# Recognizing an aromatic patch among charged residues

The site on this target, a DNA polymerase beta domain protein region from Geminocystaceae, posed a problem of mixed chemistry. A nanobody had to cover the hydrophobic side chains of a helix and a neighboring strand while accommodating the charged groups around them.

Target sequence: MSNELYYVQKGMKINYHQNRNINPIIQERLGVSWENIVSFCQHFKIKELALFGSILRDDFSVNSDVDFLITLSSDTNLNWTYFQLMEEELRNMINREIDIIFKENLEKSANWIRKKEILSTAEVIYES

Starting nanobody: QVQLQESGGGLVQPGGSLRLSCAASGFTSSDKYDSWVRQAPGEGREWVSDIYLSSGFTFYADSVKGRFTIARDNVKNTLYLLMDSLKSDDTAVYYCARKRRAVPNNFEAYTHWGQGTQVTVSS

Predicted complex (target, then binder):
Amino acid sequence: MSNELYYVQKGMKINYHQNRNINPIIQERLGVSWENIVSFCQHFKIKELALFGSILRDDFSVNSDVDFLITLSSDTNLNWTYFQLMEEELRNMINREIDIIFKENLEKSANWIRKKEILSTAEVIYES
Amino acid sequence: QVQLQESGGGLVQPGGSLRLSCAASGFTSSDKYDSWVRQAPGEGREWVSDIYLSSGFTFYADSVKGRFTIARDNVKNTLYLLMDSLKSDDTAVYYCARKRRAVPNNFEAYTHWGQGTQVTVSS
Repeated sequence: MSNELYYVQKGMKINYHQNRNINPIIQERLGVSWENIVSFCQHFKIKELALFGSILRDDFSVNSDVDFLITLSSDTNLNWTYFQLMEEELRNMINREIDIIFKENLEKSANWIRKKEILSTAEVIYES
Repeated sequence: QVQLQESGGGLVQPGGSLRLSCAASGFTSSDKYDSWVRQAPGEGREWVSDIYLSSGFTFYADSVKGRFTIARDNVKNTLYLLMDSLKSDDTAVYYCARKRRAVPNNFEAYTHWGQGTQVTVSS
């Protein structure tokens, strides 16, 4: 099913592409095109990119951080340089402060309350 | 503001072990990393280790990898550095610090610093 929306303005047709996997309100909060999200995820070999925290709630504000839950492909080696580049590029793309949690590390956490809350509320916005 | 206070330094023989602590108090900051940085006599500062607060990922300078362990107790708001197999080259004042960015040796980017604790490794 296509999610294309058309606007007619001053006699012009304007195509608006929506990713069916992203709530339009959340995509507006992110302020980033779908193409930029896909390009970022492909560059860093991200298998799954999800949001959690206040961006999914009504208390999200202009000063809120954006919380990401990331699953990397199985053959990606997470080292200091890779993490530094990913964190910097994601922050610059979103133009907000961010927090990154890797799903593999979260699943090993002893803090089961935090783990359950994040995993049950996270909203996936990209899958490879 | 966050206030950082180190403890646990002292005199130790080569091959020995030591645990440093850093208690944090005050308002919660927007910092993303807890860090250990050291400064040997007459030298510049050297980044030792980071822990990324949101996920607990750890990063180490090559000079300490395999010998030092950074850890955090989120309930006590306390940062640790467990140092094993100590060498004379590890003699330094050790600082806990906080920063927002993944920039180990850009010390102007660090937002908060402790007072330091002396570690001396000598026979």

Structures and outcomes alike were computed, not measured in an assay. Numbering is sequential along each chain and follows no antibody scheme. Each candidate was made from, and compared with, the best design so far, called the working design.

## Y33F/R101G

Binder Tyr33 in CDR1 lay against target Phe83, while Arg101 in CDR3 formed a salt bridge with target Glu97 beside the like-charged Arg91. The variant was predicted to perform worse than the working design. It could not be placed reliably on the target, and neither replacement could be blamed alone.

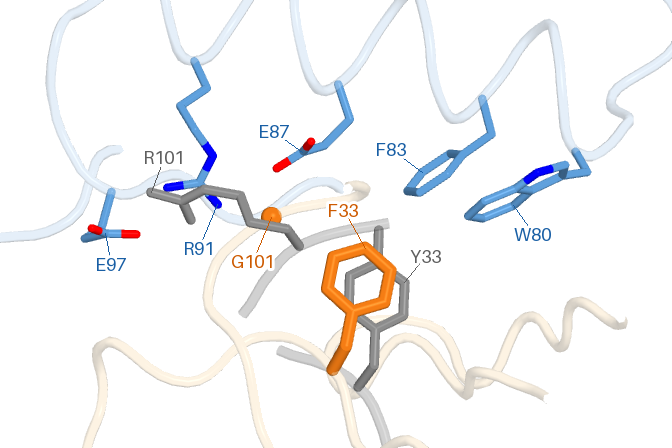
Y33F/R101G is shown near target Phe83, Arg91 and Glu97, with old side chains gray, new ones orange and target residues blue. Here and below, any dashes link polar atoms that lie close in one sampled model; only those that persist from model to model count as bonds in the text.

## Y33F/Y52L

Like Tyr33, binder Tyr52 in CDR2 touched target Phe83, and it also met target Ile100 and hydrogen-bonded to its backbone. Predicted affinity came out behind that of the working design. No dependable pose emerged, but leucine has no hydroxyl for that bond, which may have contributed.

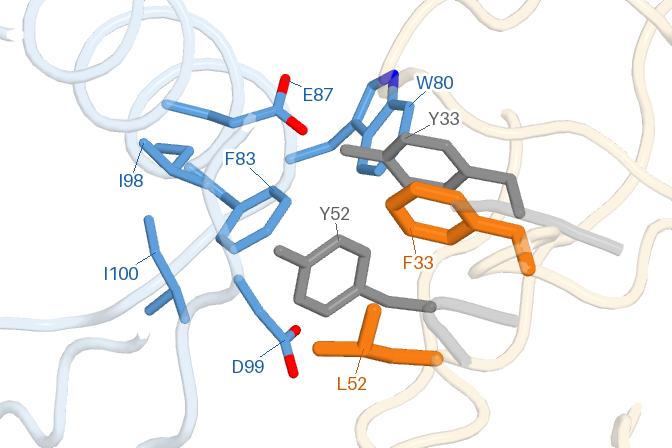
Y33F/Y52L is shown with target Phe83 and Ile100.

## Y33D

Here Tyr33 alone was replaced, removing its ring from target Phe83. The modelled complex showed impaired binding. Its geometry was uncertain, although a carboxylate would plausibly suit an aromatic surface poorly.

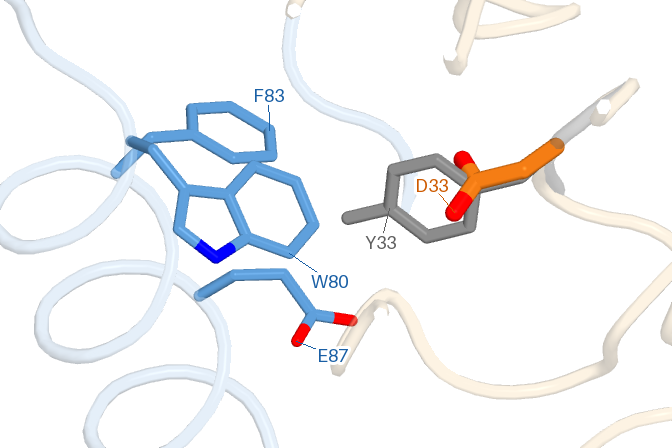
Y33D, laid onto the earlier design's pose, appears with target Trp80, Phe83 and Glu87.

## R101P

Proline replaced binder Arg101, the neighbor of target Arg91 and Glu97. The predicted strength of binding shrank. No reliable contacts could be read, but loss of a polar side chain or a constrained CDR3 backbone may have been responsible.

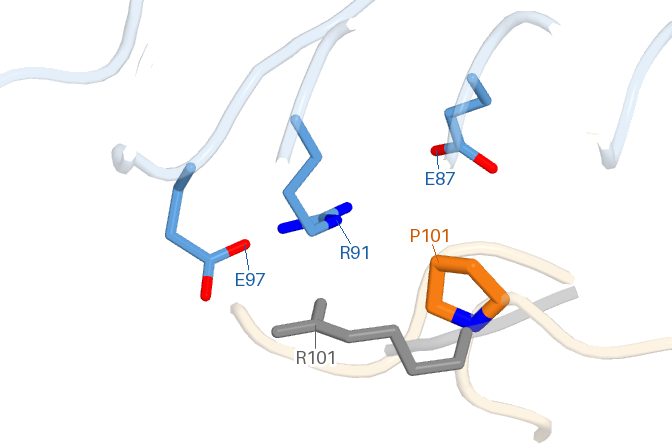
R101P is shown with target Arg91 and Glu97.

## S54K/R101Q

Binder Ser54 in CDR2, which touched target Asp99 and shared a backbone hydrogen bond with target Arg114, was replaced together with Arg101. The computed outcome for target engagement was a loss. Without a trustworthy pose the cause remained unclear, and the starting nanobody stayed the working design.

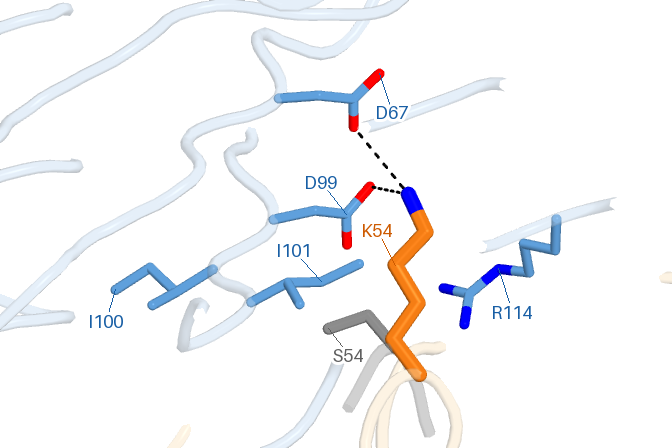
S54K is shown with target Asp99 and Arg114.

## S54V/R101H

The same serine and arginine, facing target Asp99 and the Arg91/Glu97 pair respectively, became valine and histidine. This candidate was predicted to perform far better and became the working design.

Val54 still touched target Asp99, though without the bond to Arg114. His101 rested against target Arg91 and hydrogen-bonded to Glu97. A largely neutral histidine may have satisfied the acid without repelling the arginine, but its contribution was not separated from valine's.

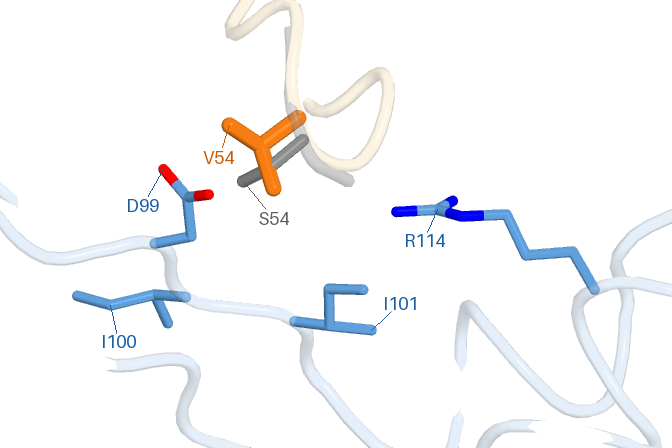
S54V is shown with target Asp99 and Arg114.

## R100G

Binder Arg100 in CDR3 lay against target Glu97. With glycine there, predicted affinity came out behind. Gly100 only grazed target Glu87 and Glu97, suggesting that arginine's reach and charge had helped.

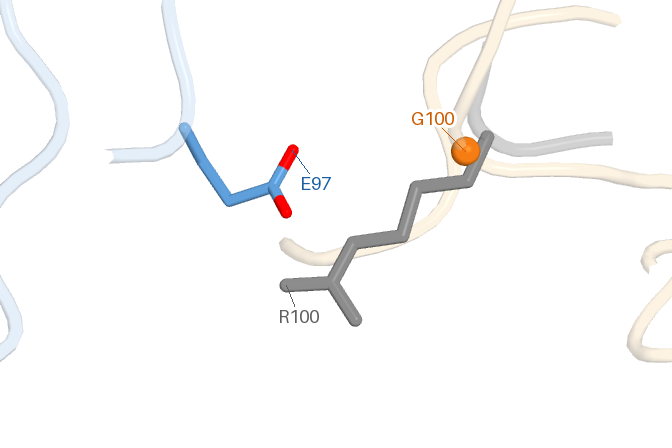
R100G is shown with target Glu97.

## D50V

Binder Asp50 in CDR2 had no persistent target contact. Following its replacement by valine, the modelled complex showed greatly improved binding, and D50V was carried forward.

Val50 packed against target Trp80, probably giving the indole a nonpolar neighbor in place of a charge that was costly to bury. Other contacts shifted too: binder Phe59 reached target Leu78 and binder Val103 gained a backbone hydrogen bond to target Gln84, while binder Pro104 left Trp80.

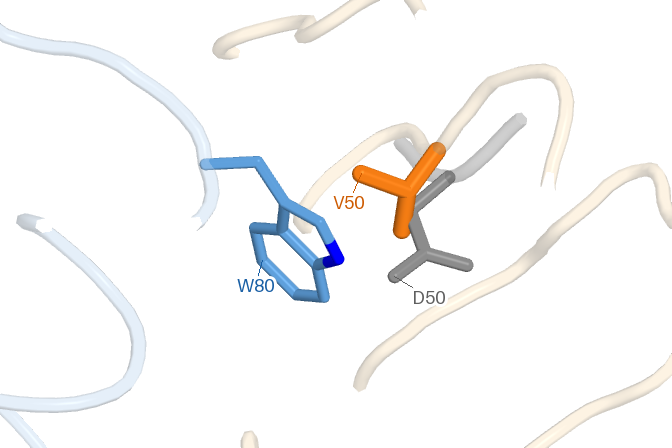
D50V is shown with target Trp80.

## F59E/K99N

Binder Phe59 in CDR2 covered target Leu78, Asn79, Trp80 and Phe83, whereas Lys99 in CDR3 only brushed target Trp80 and Gln84. The predicted strength of binding shrank sharply.

Glu59 retained only Trp80, adding a hydrogen bond to its backbone, and Asn99 made no lasting contact. Lost aromatic coverage was the likelier cause, though the replacements were not tested separately.

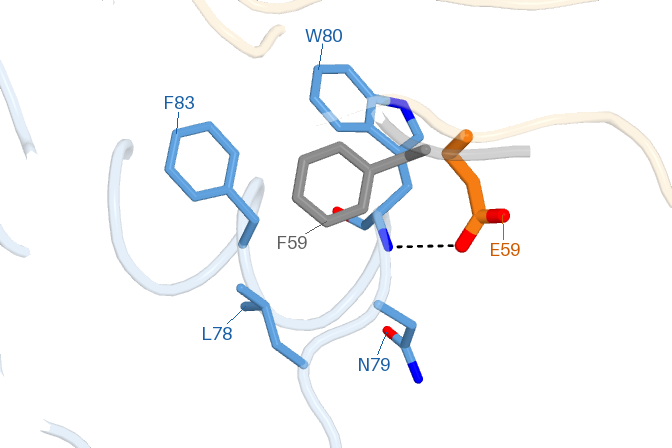
F59E is shown with target Leu78, Asn79, Trp80 and Phe83.

## P104H

Binder Pro104 in CDR3 touched target Gln84 and Glu88. The computed outcome for engagement was essentially no change, and proline stayed. His104 met target Thr81, Gln84 and Leu85, apparently trading one set of contacts for another of similar worth.

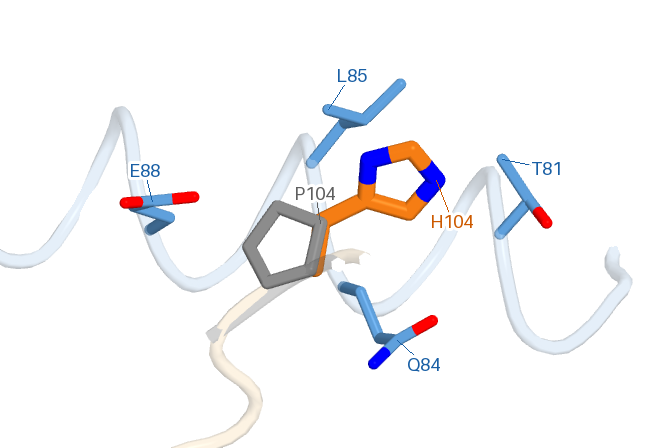
P104H is shown with target Thr81, Gln84, Leu85 and Glu88.

## F57W/A102V

Binder Phe57 in CDR2 touched target Leu78 and Asn105. Ala102 in CDR3 nestled among target Trp80, Phe83, Gln84 and Glu87, with a backbone hydrogen bond to Gln84. The variant was predicted to perform worse than the working design.

Trp57 added target Phe102, but Val102 lost Phe83, and its backbone bond moved to target Arg91. Binder Val103 also lost its bond to Gln84. The branched valine may have displaced the loop, although a cost from tryptophan could not be excluded.

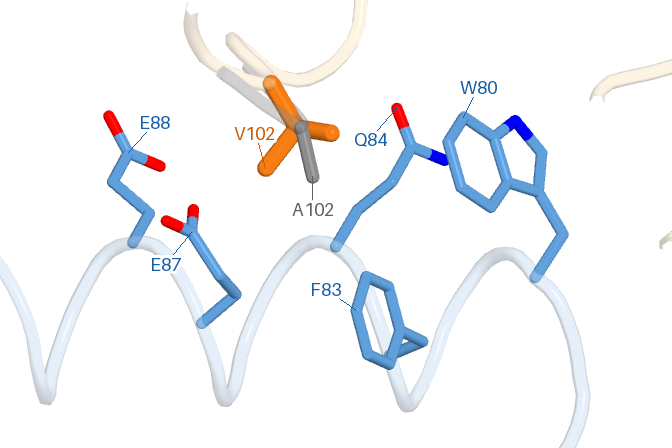
A102V is shown with target Trp80, Phe83, Gln84 and Glu87.

## Y33W/Y52T

Binder Tyr33 now touched target Trp80 and Phe83, while Tyr52 spanned target Phe83 and Ile100. Predicted affinity came out behind. Trp33 kept both aromatic partners, but Thr52 held no steady contact, so the loss plausibly reflected Tyr52's missing packing and hydrogen bond.

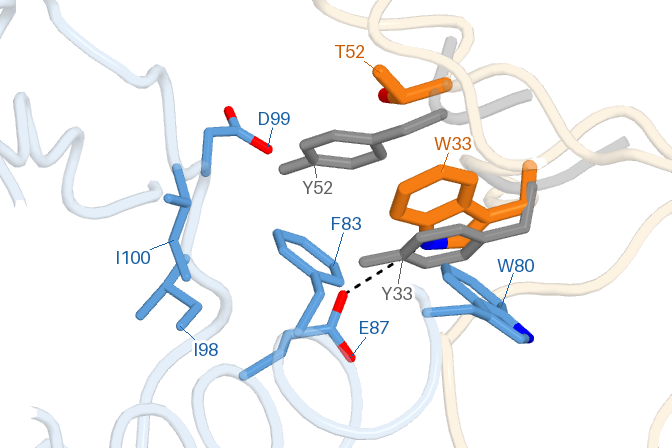
Y33W/Y52T is shown with target Trp80, Phe83 and Ile100.

## P104N

Asparagine replaced binder Pro104 beside target Gln84 and Glu88. The modelled complex showed about the same binding, and proline was retained. Asn104 scarcely reached Gln84, suggesting that packing at this position contributed little.

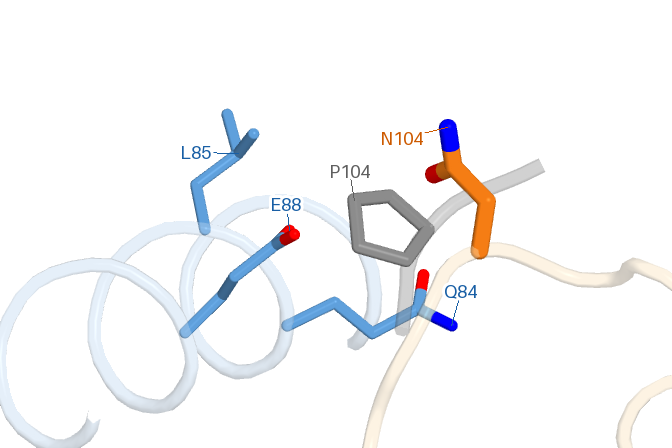
P104N is shown with target Gln84, Leu85 and Glu88.

## F57L/V103T

Binder Phe57 rested on target Leu78 and Asn105, and Val103 in CDR3 made a backbone hydrogen bond to target Gln84. The predicted strength of binding grew, and both replacements entered the working design.

Leu57 touched target Leu78, Phe83 and Phe102, while Thr103 preserved the backbone bond. Leucine may have fitted this hydrophobic cluster better than a rigid ring, but the gain could be assigned only to the pair.

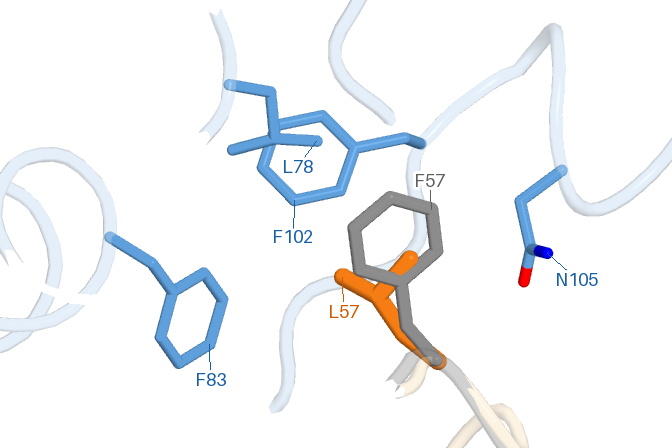
F57L is shown with target Leu78, Phe83, Phe102 and Asn105.

## F59R/A102G

Binder Phe59 covered target Leu78, Asn79, Trp80 and Phe83, and Ala102 sat closely against the target helix. The computed outcome for engagement was a large loss. Arg59 kept only Trp80, and Gly102 merely skimmed target Gln84. Both replacements removed nonpolar packing, so either or both could have been responsible.

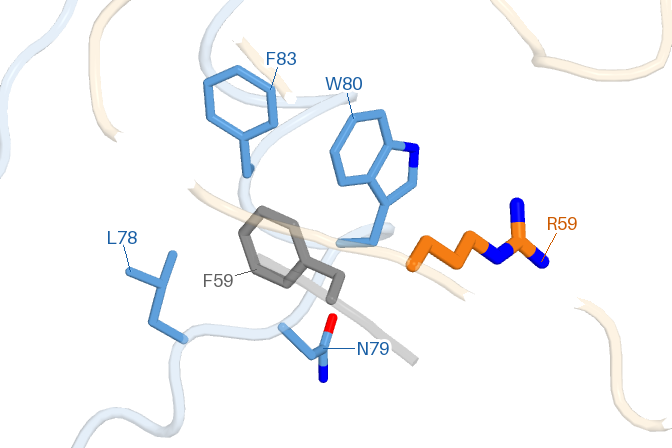
F59R is shown with target Leu78, Asn79, Trp80 and Phe83.

## Y33N

Asparagine replaced binder Tyr33, whose ring met target Trp80 and Phe83. The variant was predicted to perform far worse than the working design.

Asn33 made no stable contact, and binder Lys32 and Tyr52 lost their hydrogen bonds to the backbones of target Ile98 and Ile100, respectively. The ring therefore seemed both to cover the aromatic patch and to position its neighbors.

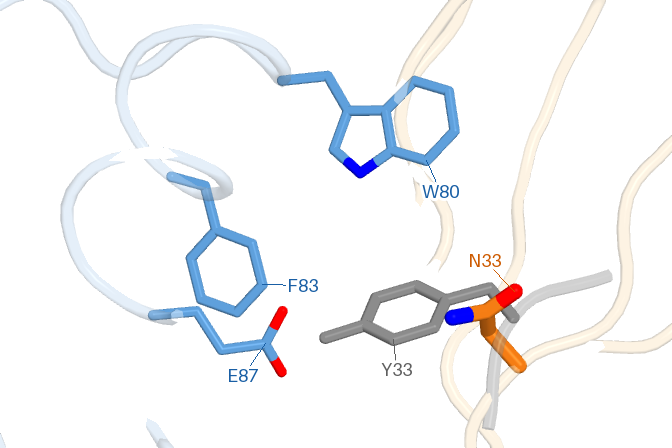
Y33N is shown with target Trp80, Phe83 and Glu87.

## What the target asked of a binder

The best design carried D50V/S54V/F57L/R101H/V103T and was predicted to bind far better than the start, with a confidently modelled interface.

Final nanobody: QVQLQESGGGLVQPGGSLRLSCAASGFTSSDKYDSWVRQAPGEGREWVSVIYLVSGLTFYADSVKGRFTIARDNVKNTLYLLMDSLKSDDTAVYYCARKRHATPNNFEAYTHWGQGTQVTVSS

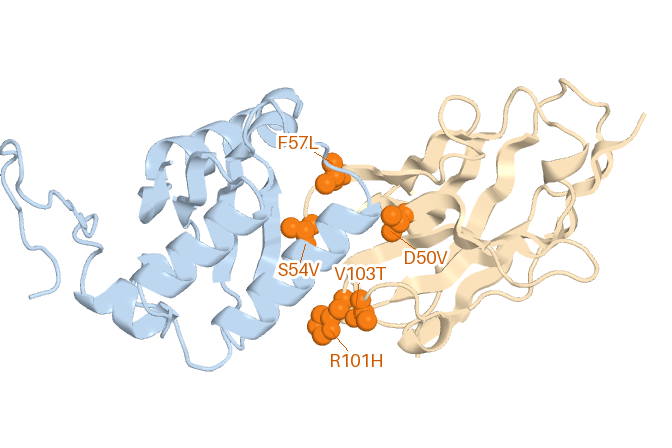
The whole final complex is shown with the target pale blue, the binder pale orange and side chains that differ from the start as orange spheres.

The predictions favored a hydrophobic cover over target Trp80, Phe83 and their neighbors, built from aromatic rings at binder positions 33, 52 and 59, aliphatic side chains at 50 and 57, and a small alanine at 102. Single replacements supported this at 33 and 50, while the other preferences rested on paired changes.

Around that core, the favored design paired binder Lys32 with target Asp65 and Asp99, set binder Val54 against Asp99, and hydrogen-bonded Tyr52 to the target strand. Binder Arg100 and His101 engaged target Glu97, and the CDR3 backbone bonded to target Gln84. Binder position 104 tolerated both alternatives tried.

The predictions disfavored charged or small polar side chains against the aromatic patch, glycine at binder position 100 and proline at 101. Less directly, they argued against shortening Tyr52 or changing the size of Ala102.